Client: My target is a TaqI-like C-terminal specificity domain-containing protein from Halolamina pelagica, possibly just one domain of it: MFVVDEDEVAPQLEDWTYPTTSGKQLRINDGPDSGQVFISAYNEDGNLPPEDELGAFGDWAELNRDRLEDRSCVKKHGKRWYAWHENPPMEDILQPKLVCKDITESPHFWRDDTGEVVPRHSVYYLIPEESVEMKELQEYLNGPDATAWLEANCQRAANGFLRMQSTVLKQLPVPQEFGESHQAKLTEL

My starting design is a 63-residue minibinder: MSEEEYDLRMYLGLRSALRRGERDGSLSDEDMERVREVMREFEKRRPNIEKSADLYDEDRRRR

Computed backbone of the complex, before any changes:
Amino acid sequence: MFVVDEDEVAPQLEDWTYPTTSGKQLRINDGPDSGQVFISAYNEDGNLPPEDELGAFGDWAELNRDRLEDRSCVKKHGKRWYAWHENPPMEDILQPKLVCKDITESPHFWRDDTGEVVPRHSVYYLIPEESVEMKELQEYLNGPDATAWLEANCQRAANGFLRMQSTVLKQLPVPQEFGESHQAKLTEL
Amino acid sequence: MSEEEYDLRMYLGLRSALRRGERDGSLSDEDMERVREVMREFEKRRPNIEKSADLYDEDRRRR
């Protein structure tokens, strides 16, 4: 997967990029957008176009063809040479959502109100029901009750950092106005 | 869930973690004090919450 700074993208490739973040790029006091994009042929529906419909992405991908063809998902699994290892669940992740790190010193949740940011490795995402006020849910999740509960109930890695496991996250009680407990999904990208 | 059920489930999870931390040292002193502070706020809001949690634990063991 090719991740570049947004300002390094050639104008003709702008339609083939998604804003993105990863666990290391998420910082308290910042939004979830890292200032980077990833270059991808996958549609917003998660479909991969045929090679003859790639447009400017196809020209860019050809410059990188040797690197893309050497990946094990191409060589071992017969995938198209421009496919990613896992088909991205774009319909899920291109929604308004909350994200958190999978391993962290302290729990913290970021809000992607527009649904434009694609989380990559080391990020869980949580998609609330449409009626939920996301800012208020974020305030609860970052508040003292939820933080104390998560710090007490999450397992810890050898370095003492919390493991924000989905099995624990779904047990966190949430007030009724935020719907049922939500299951966080770990991104596969 | 109702406000009463939310309070009970939060209290149960915090109390269970506190008891584990007290037995095996799995929580730092700072984390344990934070848990106690939050539990006290639930006890103020719901004076009978400890009894309700005890009844819940008793009922769960019978299942």
């Amino acid at each position: 997967m090719f991740v570049v700074d947004e300002d390094e993208v050639a104008p003709q490739l702008e339609d083939w990029t998604y804003p993105t973040t990863s666990g290391k790029q998420l910082r308290i006091n910042d939004g979830p957008d890292s200032g980077q994009v990833f270059i991808s042929a996958y549609n917003e529906d998660g479909n991969l176009p045929p090679e003859d419909e790639l447009g400017a992405f196809g020209d860019w991908a050809e410059l990188n063809r040797d690197r893309l063809e050497d990946r094990s998902c191409v060589k071992k699994h017969g995938k198209r040479w421009y496919a990613w290892h896992e088909n991205p669940p774009m319909e899920d992740i291109l929604q308004p959502k909350l994200v958190c790190k999978d391993i962290t010193e302290s729990p913290h949740f970021w809000r992607d109100d527009t649904g434009e940011v694609v989380p990559r490795h080391s990020v869980y995402y949580l998609i609330p029901e449409e009626s939920v006020e996301m800012k208020e849910l974020q305030e609860y999740l970052n508040g003292p009750d939820a933080t104390a509960w998560l710090e007490a109930n999450c397992q810890r890695a050898a370095n003492g950092f919390l493991r924000m496991q989905s099995t624990v996250l779904k047990q966190l009680p949430v007030p009724q106005e935020f719907g049922e407990s939500h299951q966080a999904k770990l991104t596969e990208l | 869930m109702s406000e009463e059920e939310y309070d009970l489930r939060m209290y149960l999870g915090l109390r269970s973690a506190l008891r584990r931390g007290e037995r095996d040292g799995s929580l730092s002193d700072e984390d344990m004090e934070r848990v106690r502070e939050v539990m006290r706020e639930f006890e103020k809001r719901r004076p009978n919450i400890e009894k309700s949690a005890d009844l819940y634990d008793e009922d769960r063991r019978r299942r």

Where does it sit?

Consultant: On a helical stretch of the target, from Y140 to N153, and on loop residues R156 and L172 to Q176. The binder's first helix covers W149 and P173, while its second faces D145, E151 and R156. All structures and effects on binding here are computed predictions, not measurements.

Client: In the first trial, would you expect binder mutation Y6→R to loosen the hold?

Consultant: Yes, the predicted hold loosens. Y6, in the first helix, hydrogen-bonds to target Y140 and lies against Y140, P173, V174 and P175. Arginine keeps the loop contacts but loses Y140, although binder R45 gains a salt bridge to target D145. A charge probably suits this nonpolar patch poorly.

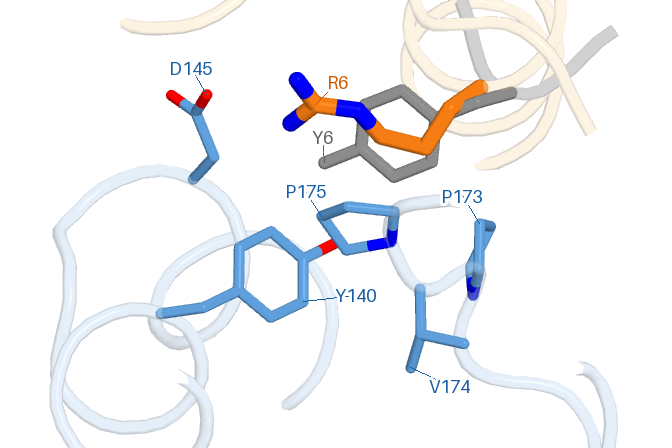
Y6→R beside target Y140, D145 and P173 to P175, with the old side chain gray, the new one orange and target residues blue. Only one of the repeated predictions is pictured each time, with dashes for its possible hydrogen bonds; the text counts only contacts that most of the models share.

Client: Is S2→N with L14→T a downgrade from the parent, the best design so far?

Consultant: Yes, a large predicted downgrade. Binder S2 only grazes target Q176, whereas L14 rests on A148 and W149. The variant has no reliable pose, and this trial cannot separate the two mutations.

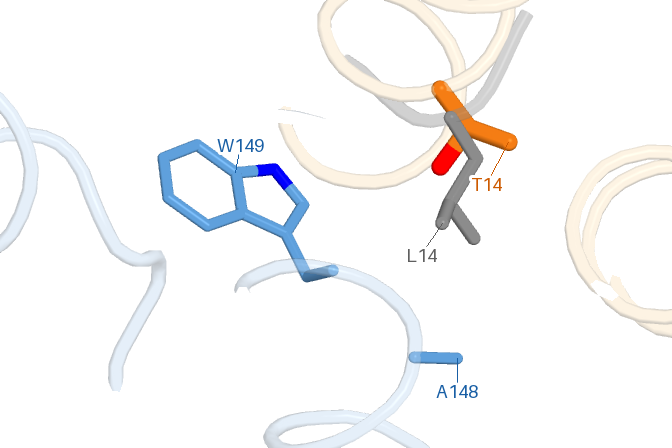
L14→T beside target A148 and W149.

Client: Does R9→M bring stronger binding?

Consultant: Yes, stronger binding is predicted, and this becomes the parent. Both side chains reach from the first helix to target P173, but methionine may suit the proline ring better because it carries no charge. Binder M1 also gains a backbone hydrogen bond with target Q176.

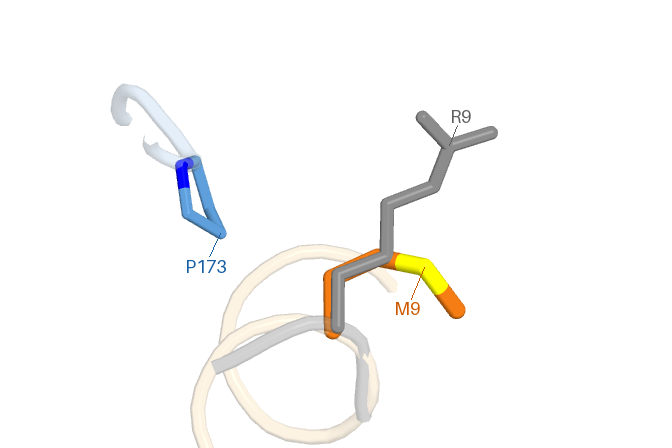
R9→M beside target P173.

Client: Would you expect M10→R with L14→M to loosen the hold?

Consultant: Yes, the modelled hold is far looser. In the parent, M10 nestles against target D145, W149 and P173, with L14 alongside. The variant finds no dependable pose. Burying a charge at position 10 could be costly, though both residues change together.

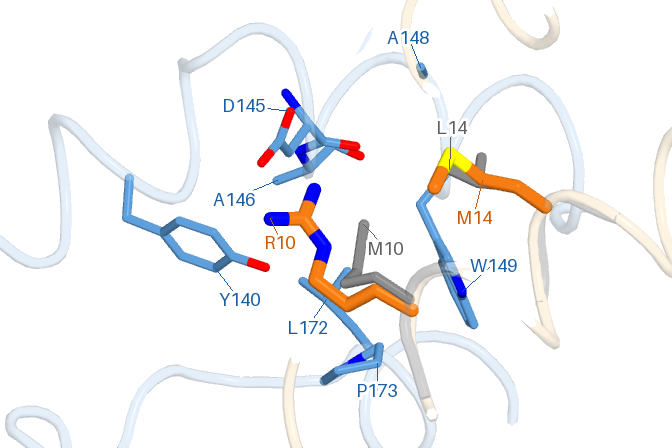
M10→R and L14→M laid onto the parent's pose, near target D145, A148, W149 and P173.

Client: Should Y6→R count as a downgrade on this newer parent?

Consultant: Yes, a large one in the prediction. Arginine touches Y140 and the loop this time, but lacks the hydrogen bond. Binder M10 reaches target L172 and R45 pairs with D145, without making up the loss. Charge again seems unwelcome, though the contacts don't explain the larger drop.

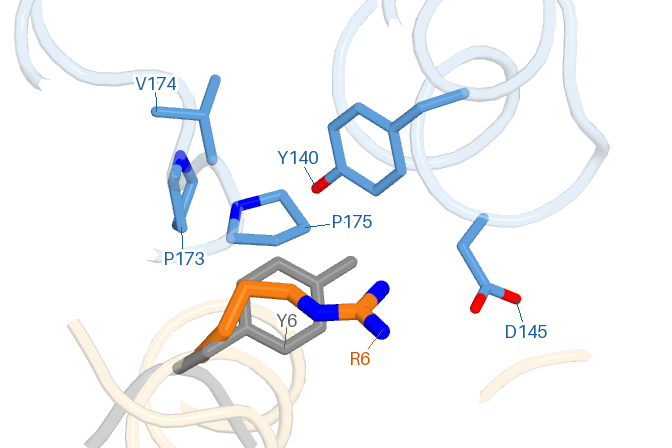
Y6→R beside target Y140, D145 and P173 to P175.

Client: Does D31→Y strengthen binding?

Consultant: No, predicted binding weakens. D31, in the second helix, forms a salt bridge with target R156 while sitting near the like-charged E151. Tyrosine leans on both, but the salt bridge is apparently worth more than the added packing and relief from repulsion.

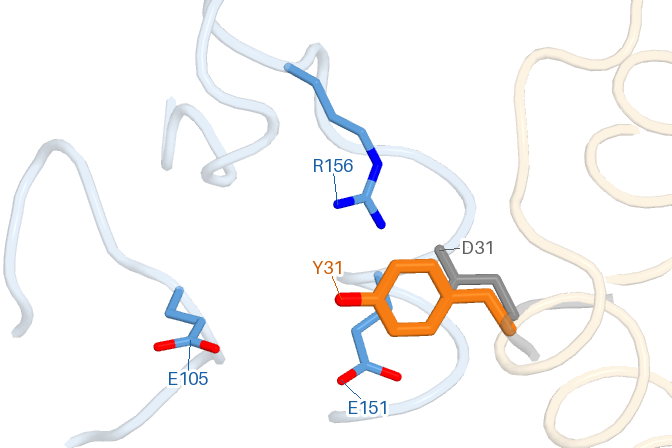
D31→Y with target E105, E151 and R156.

Client: Would you expect M1→F with G13→A to loosen the hold?

Consultant: No, the predicted hold is about the same, so the parent stays. Phenylalanine keeps the contacts with target P173 and Q176 and adds a backbone hydrogen bond with V174. Position 13 still only brushes W149. Binder R34 and V38 gain packing while M9 and A17 lose theirs, so the changes may cancel.

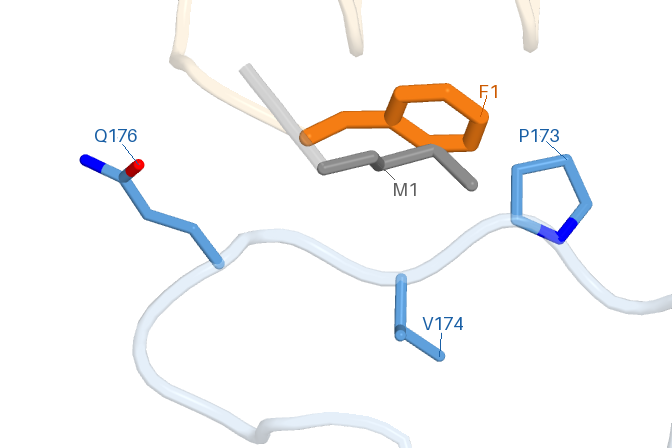
M1→F beside target P173, V174 and Q176.

Client: Is M1→I a downgrade?

Consultant: Yes, a large predicted downgrade. The backbone hydrogen bond with target Q176 survives, but the packing on P173 goes. Isoleucine branches near the backbone and may fit here less well than methionine or phenylalanine, though that hardly explains so large a drop.

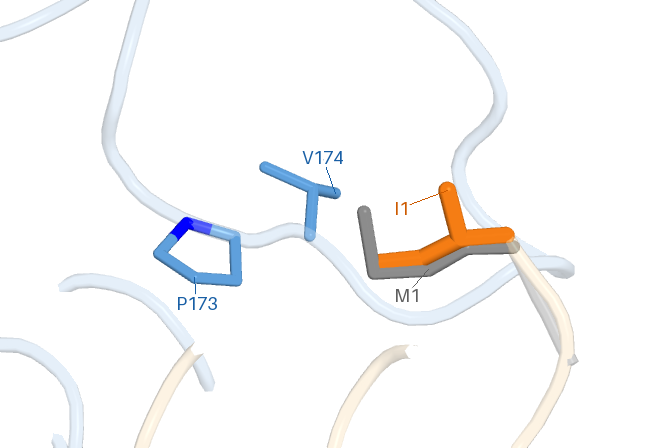
M1→I beside target P173 and V174.

Client: Does L14→T alone give stronger binding?

Consultant: No, predicted binding is far weaker. Leucine covers target A148 and W149, and with threonine no trustworthy pose emerges. A short, polar side chain probably cannot cover that hydrophobic surface. This mutation would be enough to account for the earlier result with S2→N.

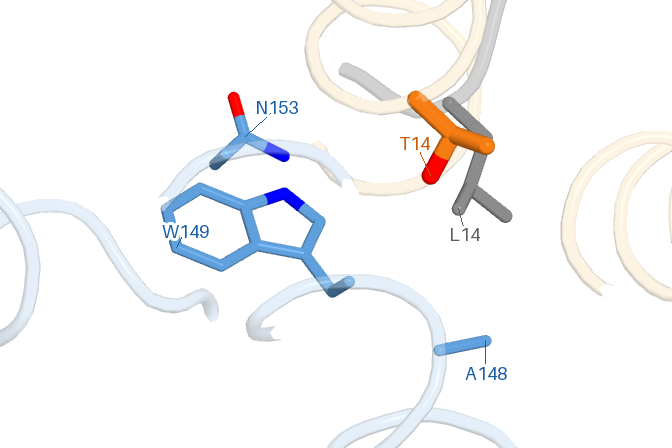
L14→T with target A148, W149 and N153.

Client: Would you expect L14→M with V35→T to loosen the hold?

Consultant: No, the computed hold is essentially unchanged, and neither is kept. Methionine covers A148 and W149 as leucine does. Position 35, in the second helix, remains marginal near target A152, and binder V38 loses touch with D145. Since methionine seems tolerated, M10→R is the likelier cause of the earlier paired loss.

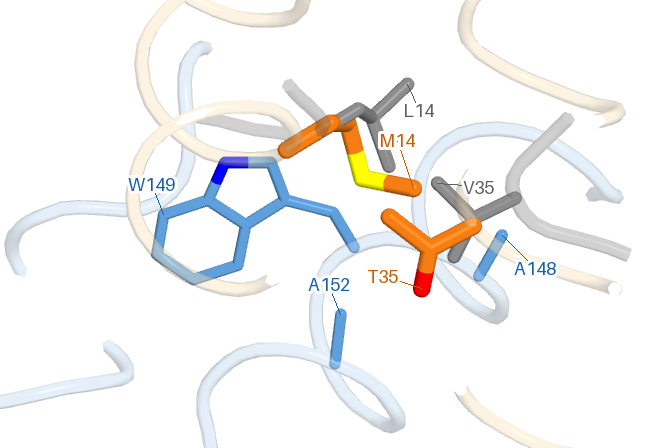
L14→M and V35→T near target A148, W149 and A152.

Client: Should V35→T with V38→H be considered a downgrade?

Consultant: No, a predicted upgrade, and both pass into the new parent. V38 touches target D145 and A148. Histidine keeps those, reaches P144 and hydrogen-bonds to D145, while T35 merely skims A152. Binder R45 also pairs with D145, and D31 is no longer close to E151, although R34 nears the like-charged R156. Histidine offering the acid a polar partner is a plausible cause, but it is not tested alone.

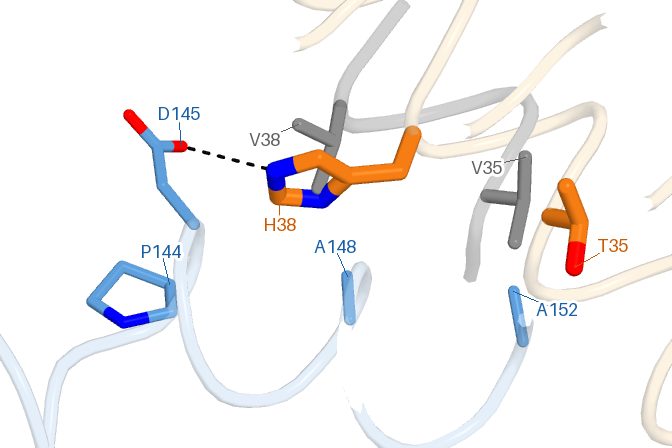
V38→H and V35→T near target P144, D145, A148 and A152.

Client: Does L27→M bring stronger binding?

Consultant: No, predicted binding roughly matches the parent, which stays. L27, in the loop between the helices, sits at the fringe of target E151 and A152. Methionine settles onto A152, but this edge contact seems to add little.

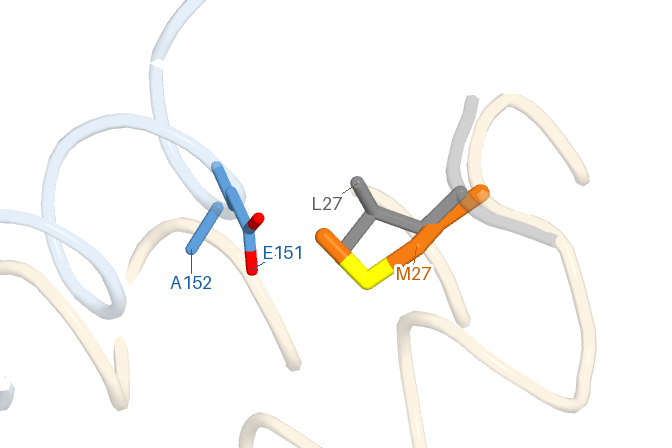
L27→M beside target E151 and A152.

Client: Would you expect R45→Y to loosen the hold?

Consultant: Yes, the predicted hold loosens greatly. R45, in the second helix, has a salt bridge with target D145, whereas tyrosine finds no lasting contact. The pose shifts, and M1, L14 and H38 lose their packing on target P173, W149 and D145, respectively. The charge pair may help hold the binder in position.

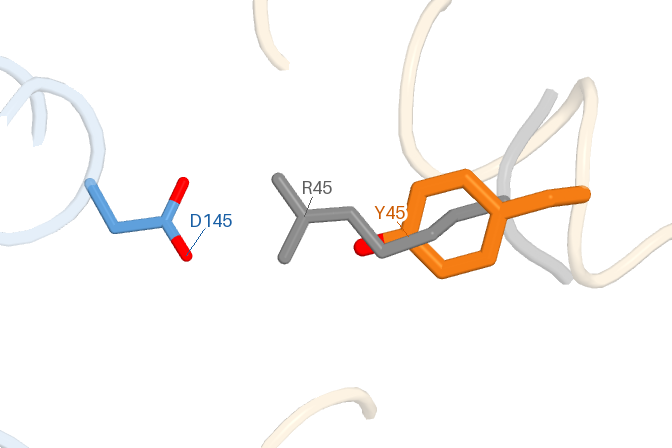
R45→Y with target D145.

Client: Is Y6→E with H38→R a downgrade?

Consultant: Yes, a large predicted downgrade. In this parent, both Y6 and H38 hydrogen-bond to target D145 and pack around it, while the variant has no convincing pose. Glutamate would put a negative charge near that acid and the nonpolar loop, but the effect of arginine cannot be separated out.

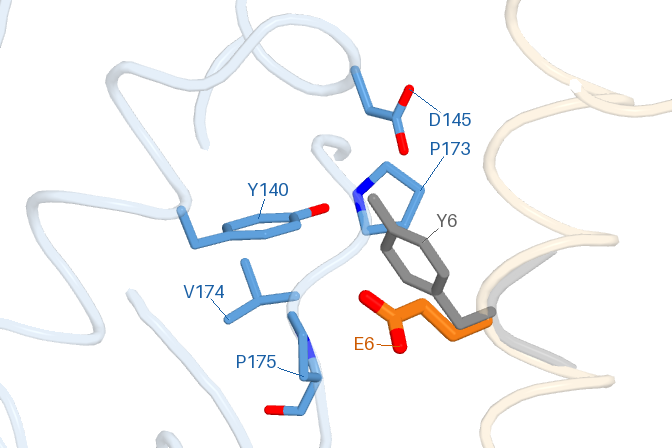
Y6→E with target Y140, D145 and P173 to P175.

Client: Does Y6→I give stronger binding?

Consultant: No, predicted binding is about level, so tyrosine stays. Isoleucine gives up Y140 and the hydrogen bond to D145, yet still packs against P173, V174 and P175. Binder M1 trades P173 for a hydrogen bond to Q176, M10 gains target A146, and D7 nears the like-charged D145. Uncharged packing thus appears to matter more at position 6 than hydrogen bonding.

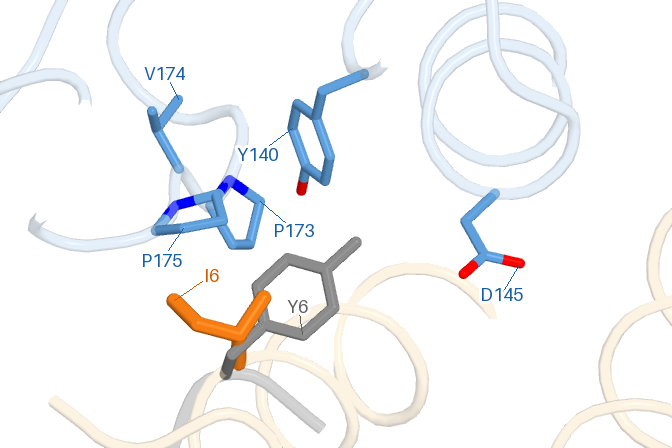
Y6→I with target Y140, D145 and P173 to P175.

Client: Which design comes out best overall?

Consultant: The one carrying R9→M, V35→T and V38→H, which has a confidently modelled interface and is predicted to bind far better than the start: MSEEEYDLMMYLGLRSALRRGERDGSLSDEDMERTREHMREFEKRRPNIEKSADLYDEDRRRR

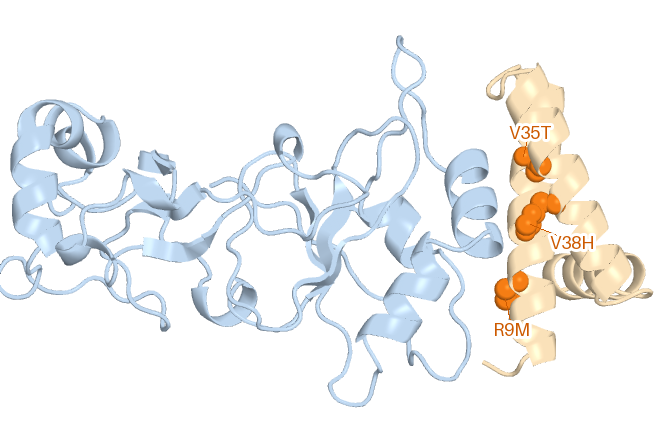
The final complex, with the target pale blue, the binder pale orange and side chains that differ from the start as orange spheres.

Client: So what does this target want from a binder?

Consultant: The predictions favor a hydrophobic first helix against target W149 and P173 to P175: tyrosine or isoleucine at binder position 6, methionine at 9 and 10, and leucine or probably methionine at 14. Position 1 takes methionine and seemingly phenylalanine.

On the second helix they favor polar partners, with H38 and R45 for target D145 and D31 for target R156. Binder R34 also pairs with E151 and F42 rests on D145, though neither is varied. Positions 27 and 35 appear to matter little.

They disfavor arginine at 6 and probably charge generally at 6, 9 and 10, along with threonine at 14, isoleucine at 1, and tyrosine in place of the salt bridges at 31 and 45.